# Design review: a minibinder against V/A-type H+-transporting ATPase subunit E

Target sequence: MSDRIGEALAPLTAALLRRTEREAEQTRERAGRQAAQTVAEAEEGARAVLADARARGEREADTEAAAERVATTRRVRTIELTARREILEDFRRRARTAVTGLREDPCYPALLKSLGRMARRRGGGDLVLAEHPEGGVVGEAPGRRVDASLPALAERAVDAAQGEAERSWLS

Starting binder sequence: MSGLSKKDKKEVKKEIKRLQKDPEMVGEISDVREGVLEEFAEQFKEFFGDDDADDIIEHLIDKDADELS

The two are predicted to dock like this:
Amino acid sequence: MSDRIGEALAPLTAALLRRTEREAEQTRERAGRQAAQTVAEAEEGARAVLADARARGEREADTEAAAERVATTRRVRTIELTARREILEDFRRRARTAVTGLREDPCYPALLKSLGRMARRRGGGDLVLAEHPEGGVVGEAPGRRVDASLPALAERAVDAAQGEAERSWLS
Amino acid sequence: MSGLSKKDKKEVKKEIKRLQKDPEMVGEISDVREGVLEEFAEQFKEFFGDDDADDIIEHLIDKDADELS
Repeated sequence: MSDRIGEALAPLTAALLRRTEREAEQTRERAGRQAAQTVAEAEEGARAVLADARARGEREADTEAAAERVATTRRVRTIELTARREILEDFRRRARTAVTGLREDPCYPALLKSLGRMARRRGGGDLVLAEHPEGGVVGEAPGRRVDASLPALAERAVDAAQGEAERSWLS
Repeated sequence: MSGLSKKDKKEVKKEIKRLQKDPEMVGEISDVREGVLEEFAEQFKEFFGDDDADDIIEHLIDKDADELS
């Protein structure tokens, strides 16, 4: 009895097992394709993140390099302008010393008289003249003053020449 | 030179030495010197004459330069 039933059902049981095995294989294949796609998408996303990070890093480095070049240029120009100014200030000091040193020169008494005549020609014959402590003359009258002192003469000459040079350099 | 770092002050002194040998800068200093001498010659021309005023100022300026070397 059982042998006949088991033999009659064997083809059906075998067919069901083959069907179940095919369905399991199809499920595994679909899961494998989905997993591969998920990994591929994750890898693409990771590459994009790294590319963006690299691009940002390059832009930041370029910005920092540009800022450093600007700062260096400003520092170099400051050094150059300071050096030029120091050279002219030294010449200015020497010129003032040279002019005020004329007070010690044997020509000074004649120079003083000449400066007095020059002051009166420019400011009027009624100027009251006085010798400046550092040399030369100062003339005064009501509402008028003429400064023909040696320090004032030196300043006018040096200021005119230096003012022209400074305008040339700064513009 | 006030307001500059010690490092920057050293760089300025080096630049001064370089500029003192630079032909363009030497020419610019000479032009400024000539302008100063011309202004003094104009102010002093009644007493010294044009050439004498220039010579006196130039002599005194060169004397100070020797002392600073």

The target was subunit E of a Streptosporangiales V/A-type H+-transporting ATPase. Its site was almost entirely helical, with hydrophobic residues such as I79, I87, F91, V99, L102 and L111 lying among charged ones such as R75, E80, R84 and E86. The binder had 69 residues in three helices. Helix 1 lay along target residues R75 to I87, helix 2 covered the surface around target F91, A157 and L111, and helix 3 reached target R94 and L102.

All structures and binding effects described here came from computation rather than measurement. Each variant was made from, and compared with, the best design up to that point, called the parent sequence. Mutations always refer to the binder.

## 1. E15R

Binder E15, in helix 1, lay against target A83 and close to the like-charged E80. Incorporating E15R was predicted to leave affinity about the same, and the parent sequence stayed. The arginine kept the contact with target A83 and formed a salt bridge with E80, while binder F47 gained contact with target R121. Water may have screened these charges enough that exchanging repulsion for attraction mattered little.

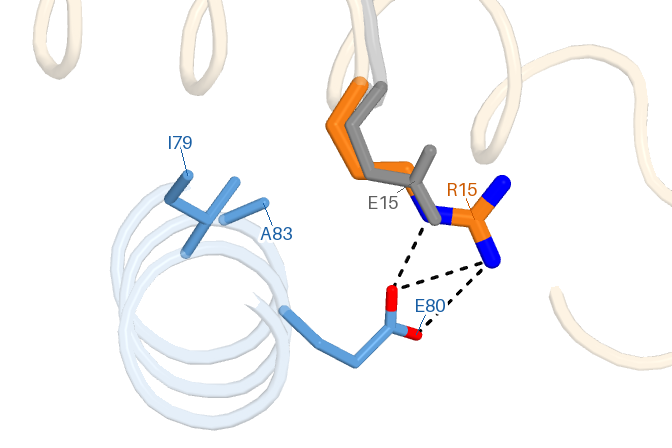
E15R with target I79, E80 and A83, showing the old side chain in gray, the new one in orange and target residues in blue. Dashes in these pictures mark polar contacts in a single prediction; a bond that most other predictions lack is treated as absent in the text.

## 2. F47A/E67A

Binder F47, in helix 2, rested on target S114, while E67, in helix 3, had no consistent partner. The model indicated that F47A/E67A strengthened the interface, and this variant became the parent sequence. A47 still touched target S114, and A67 now met target R94. Alanine favors helices and its small size may have allowed a closer fit, but neither mutation was tested alone, so the gain belonged to the pair.

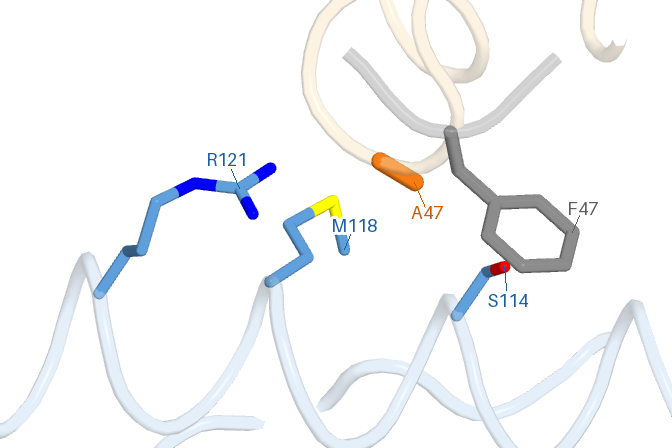
F47A with target S114, M118 and R121, the old binder superimposed on the new pose.

## 3. I29M

Binder I29, in helix 2, contacted target I87. In the prediction, I29M seemed to enhance affinity, and it was carried forward. Methionine retained target I87 and also reached L88 and F91. Its longer, unbranched side chain probably followed this hydrophobic surface more closely than isoleucine could.

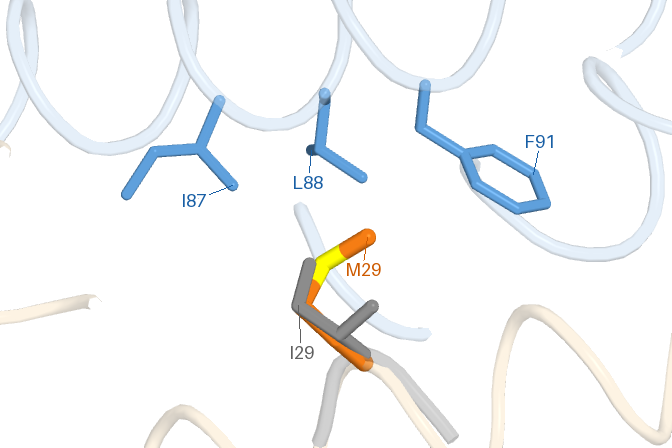
I29M beside target I87, L88 and F91.

## 4. R33F

Binder R33, one helical turn further on, leaned against target F91. The modelled interaction between the target and the R33F variant suffered badly, and the mutation was dropped. The new ring met target A95 and A98 instead of F91. Contacts also shifted elsewhere: binder M29, V36 and E39 gained target W169, A95 and A160, respectively, but L19 lost target R84, M25 lost target I87, and the salt bridge from E28 to target R84 disappeared. The rigid ring may have displaced helix 2 at the expense of the patch around target R84.

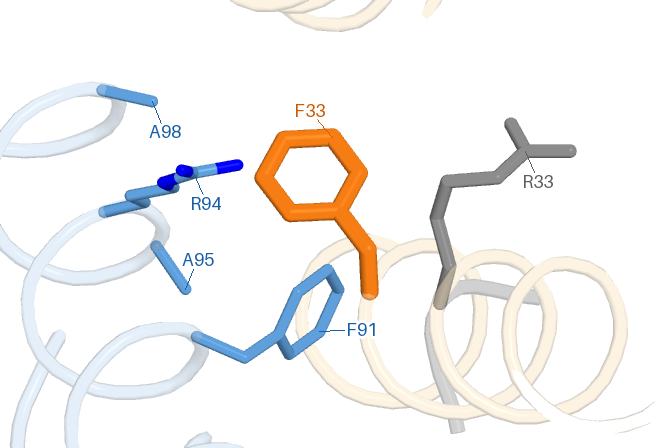
R33F among target F91, R94, A95 and A98.

## 5. S69Q

S69, the binder's last residue, only grazed target R94. Against the target, S69Q made for an essentially unchanged binder in the model and was not kept. The glutamine found no lasting contact, probably because the end of the chain was too mobile to hold it in place.

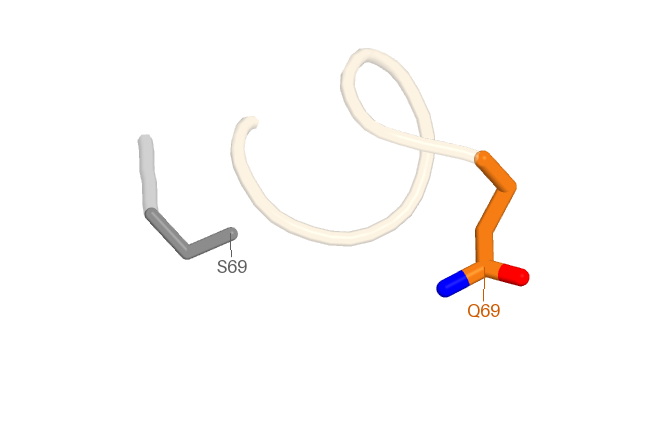
S69Q with the old binder superimposed on the new pose and no target residue near enough to draw.

## 6. D64L

Binder D64, in helix 3, made only marginal contact with target A98. The D64L mutation boosted predicted affinity for the target and joined the parent sequence. Leucine settled against target A98, V99 and L102. In helix 2, binder E39 gained contact with target A160, A47 with target M118, and Q43 formed a hydrogen bond to the backbone of target L153. The likely explanation was that leucine could cover a nonpolar patch where burying an aspartate's charge would have been costly.

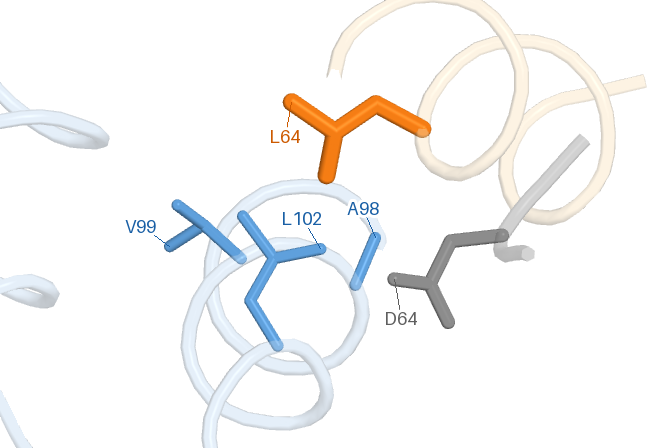
D64L with target A98, V99 and L102, the old binder overlaid on the new pose.

## 7. M1K

Binder M1, in the opening loop, touched target E86. Incorporating M1K did not appreciably alter computed affinity, so the parent sequence was retained. Despite its complementary charge, lysine made no persistent contact with the target. The original contact therefore appeared to contribute little.

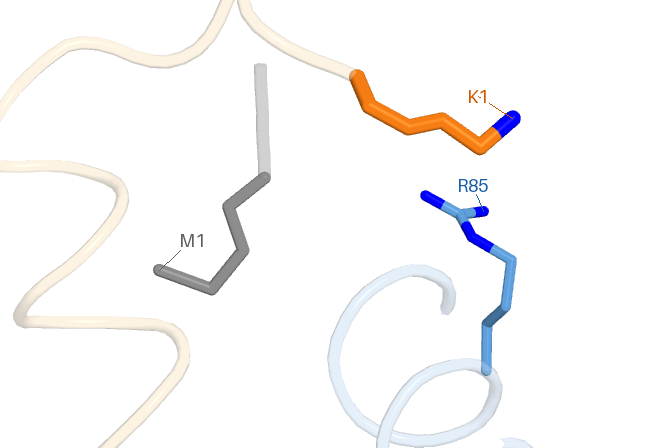
M1K near target R85, the old binder overlaid on the new pose.

## 8. R33K

Binder R33 still rested against target F91 in the parent sequence. According to the model, R33K left the interface about as strong as before, and arginine stayed. Lysine preserved the contact with target F91 that phenylalanine had lost, suggesting that another long, flexible side chain could fill the same role.

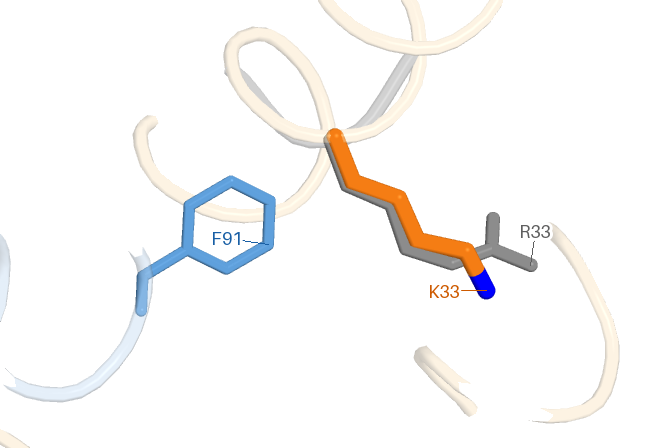
R33K beside target F91.

## 9. D8F/E28I

Binder D8, in helix 1, formed a salt bridge with target R75, while E28, in helix 2, paired with target R84 and hydrogen-bonded to W169. D8F/E28I seemed to leave predicted affinity intact and was not adopted. F8 lay across target T78, I79 and T82, I28 rested on target W169, and binder M1 lost target E86. New nonpolar contact may have roughly offset the lost polar interactions.

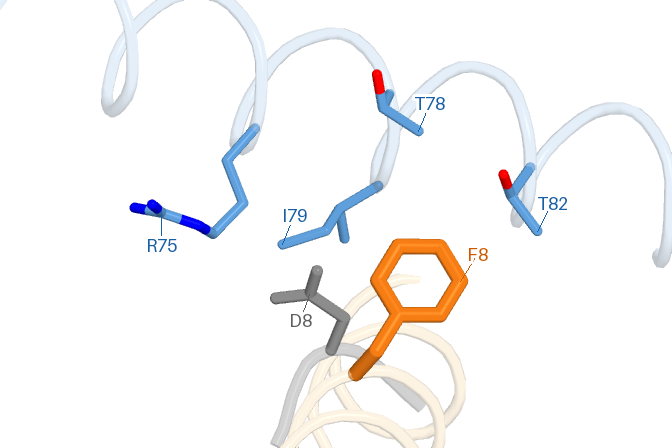
D8F with target R75, T78, I79 and T82.

## 10. H59E

Binder H59, in helix 3, touched target C107 and hydrogen-bonded to D105 in a target loop. The computed interaction between the target and the H59E variant was largely unaffected, and histidine remained. Glutamate kept target C107 but placed a negative charge near D105. Binder F44 gained target L102, and binder L60 gained target D105 and C107, which perhaps compensated for the repulsion.

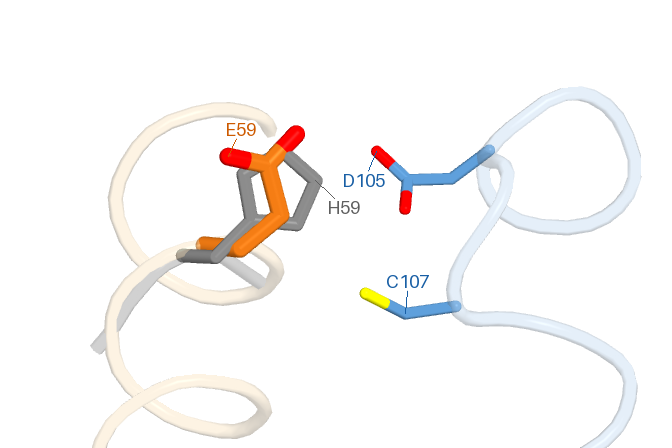
H59E beside target D105 and C107.

## 11. R33M/H59N

Binder R33 contacted target F91, and H59 contacted target D105 and C107. R33M/H59N made for a binder of similar predicted strength, leaving the parent sequence in place. M33 stayed on target F91, and N59 kept the hydrogen bond to target D105 but not the contact with C107. Binder L60 gained target D105, while S69 lost a backbone hydrogen bond to target R94. Together with R33K and R33F, this suggested that shape and flexibility mattered more than charge at position 33.

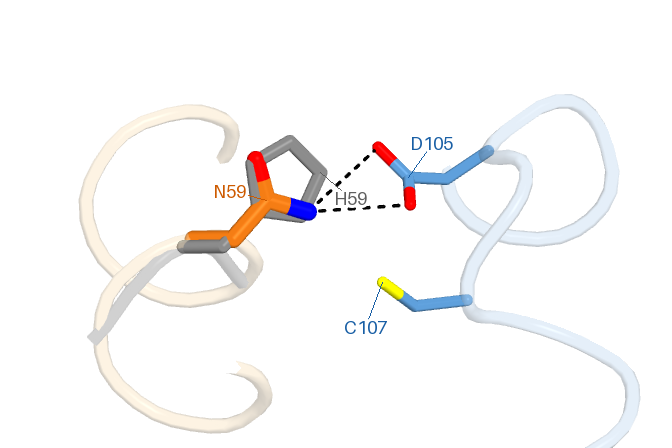
H59N beside target D105 and C107.

## 12. E46S

Binder E46, late in helix 2, touched target M118, made a backbone hydrogen bond with R121 and formed a salt bridge with R122. The E46S mutation spared modelled affinity without improving it and was set aside. Serine kept the backbone bond with target R121 and hydrogen-bonded to R122, but no longer reached M118. A small polar side chain was apparently enough here.

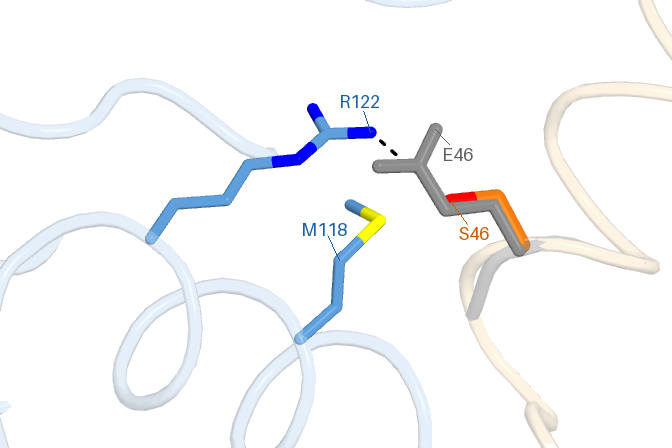
E46S with target M118 and R122.

## 13. V12R/I16K

In helix 1, binder V12 sat against target I79, T82 and A83, and I16 against target A83, E86 and I87. Incorporating V12R/I16K had little effect on expected affinity, and neither mutation was kept. Both new side chains formed salt bridges with target E86, and K16 also paired with target D90. R12 still touched target T82 and A83, and K16 target I87. Binder L4 and Q20 gained target T82 and I87, respectively, while M1 lost target E86. The long aliphatic stems probably preserved some packing, with the new contacts making up the rest.

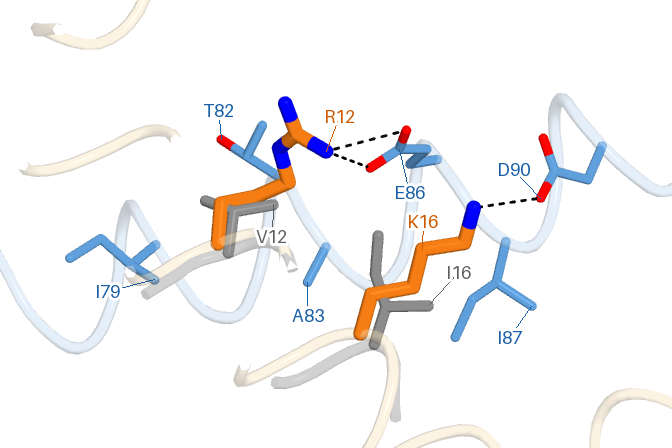
V12R/I16K with target I79, T82, A83, E86, I87 and D90.

## 14. D8W/M25D

Binder D8 paired with target R75, and M25, in helix 2, lay on target R84 and I87. The model rated the D8W/M25D interface about level with that of the parent sequence, which was retained. W8 covered target T78, I79 and T82, and D25 formed a salt bridge with target R84. Binder E28 lost its own bridge to that arginine, V12 lost target I79, and M1 lost target E86. The variant appeared to trade contacts without a net gain.

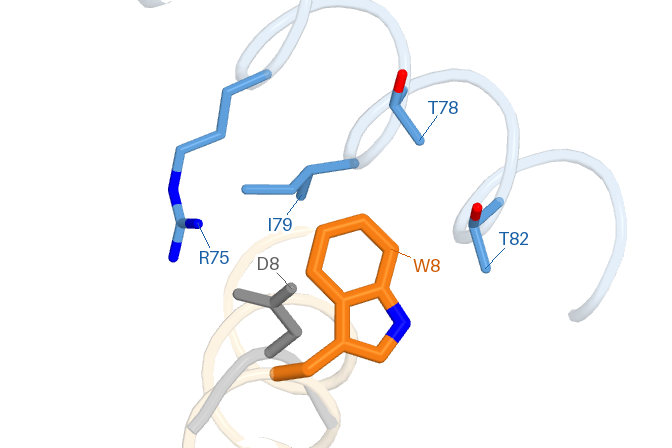
D8W with target R75, T78, I79 and T82.

## 15. D8N

Here binder D8, the salt-bridge partner of target R75, was mutated alone. D8N seemed to leave computed affinity where it was and was not carried forward. Asparagine hydrogen-bonded to target R75, implying that a negative charge was dispensable at this position.

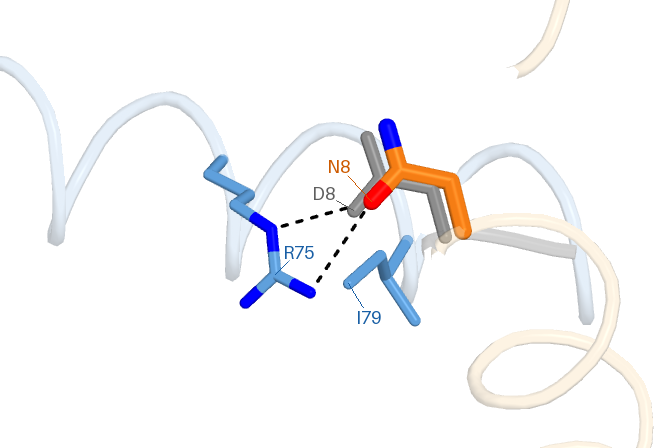
D8N beside target R75 and I79.

## 16. Q43M/H59E

Binder Q43, in helix 2, touched target L153 and hydrogen-bonded to its backbone, while H59 engaged target D105 and C107. The predicted interaction with the Q43M/H59E variant was much the same, so the parent sequence stood. M43 gave up the hydrogen bond and lay along target L153, R156 and A157, possibly an even exchange. E59 again touched target C107 near the like-charged D105, with the same added contacts from binder F44 and L60 as in variant 10.

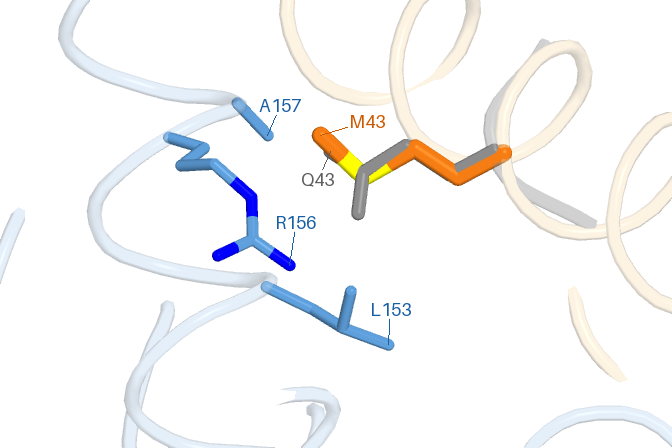
Q43M with target L153, R156 and A157.

## 17. G49A/K63M

Binder G49, in a loop, brushed target R121, while K63, in helix 3, touched target L102 and formed a salt bridge with D105. Against the target, G49A/K63M made for a comparable binder in the prediction and was not adopted. A49 remained at the fringe of target R121, and M63 only skimmed target L102 and D105. A new salt bridge between binder D50 and target R121 may have balanced the loss.

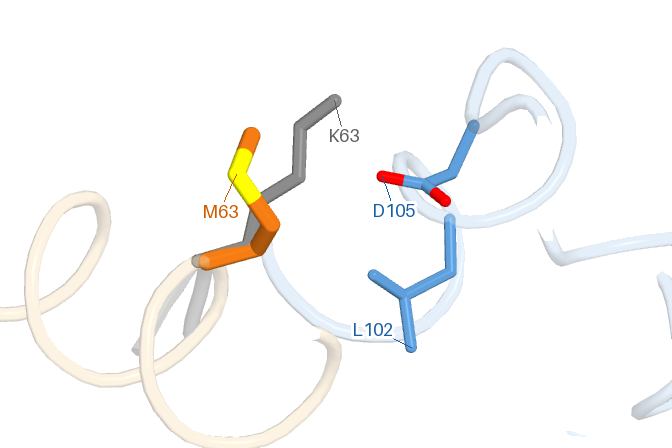
K63M beside target L102 and D105.

## The resulting design

The best design carried I29M/F47A/D64L/E67A. It was predicted to bind far better than the starting sequence, and its interface was modelled with confidence.

Final binder sequence: MSGLSKKDKKEVKKEIKRLQKDPEMVGEMSDVREGVLEEFAEQFKEAFGDDDADDIIEHLIDKLADALS

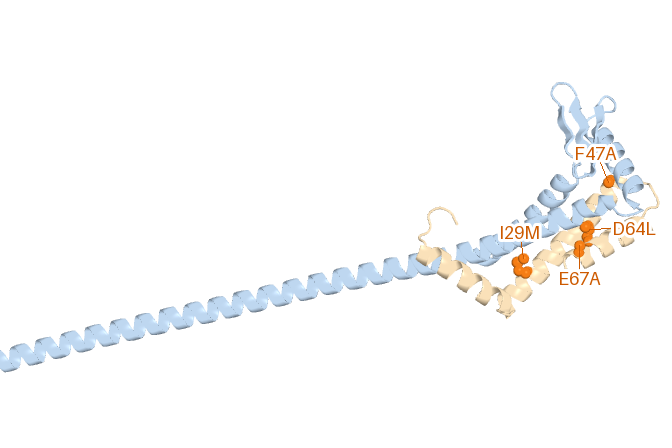
The final complex, with the target in pale blue, the binder in pale orange and side chains that differ from the start as orange spheres.

## What this target wants from a binder

The predictions favored nonpolar side chains fitted to the target's hydrophobic surface: a flexible methionine at binder position 29 against target I87 and F91, and leucine at 64 against target A98, V99 and L102. Alanines at 47 and 67 were favored as a pair. Binder V32, V36, F40, F44, F48, L60 and L68 supplied much of the remaining hydrophobic interface, although none was varied.

At binder position 33, the models accepted long, flexible arginine, lysine or methionine against target F91. Phenylalanine there was the substitution to avoid, and it showed that hydrophobicity alone was not enough. Binder positions 1, 8, 15, 46, 59 and 69 tolerated change, and variants with new salt bridges from positions 12, 15, 16 or 25 brought no net predicted gain. Overall, the predictions favored a close fit along target I87 to L102 over additional charge pairing around it.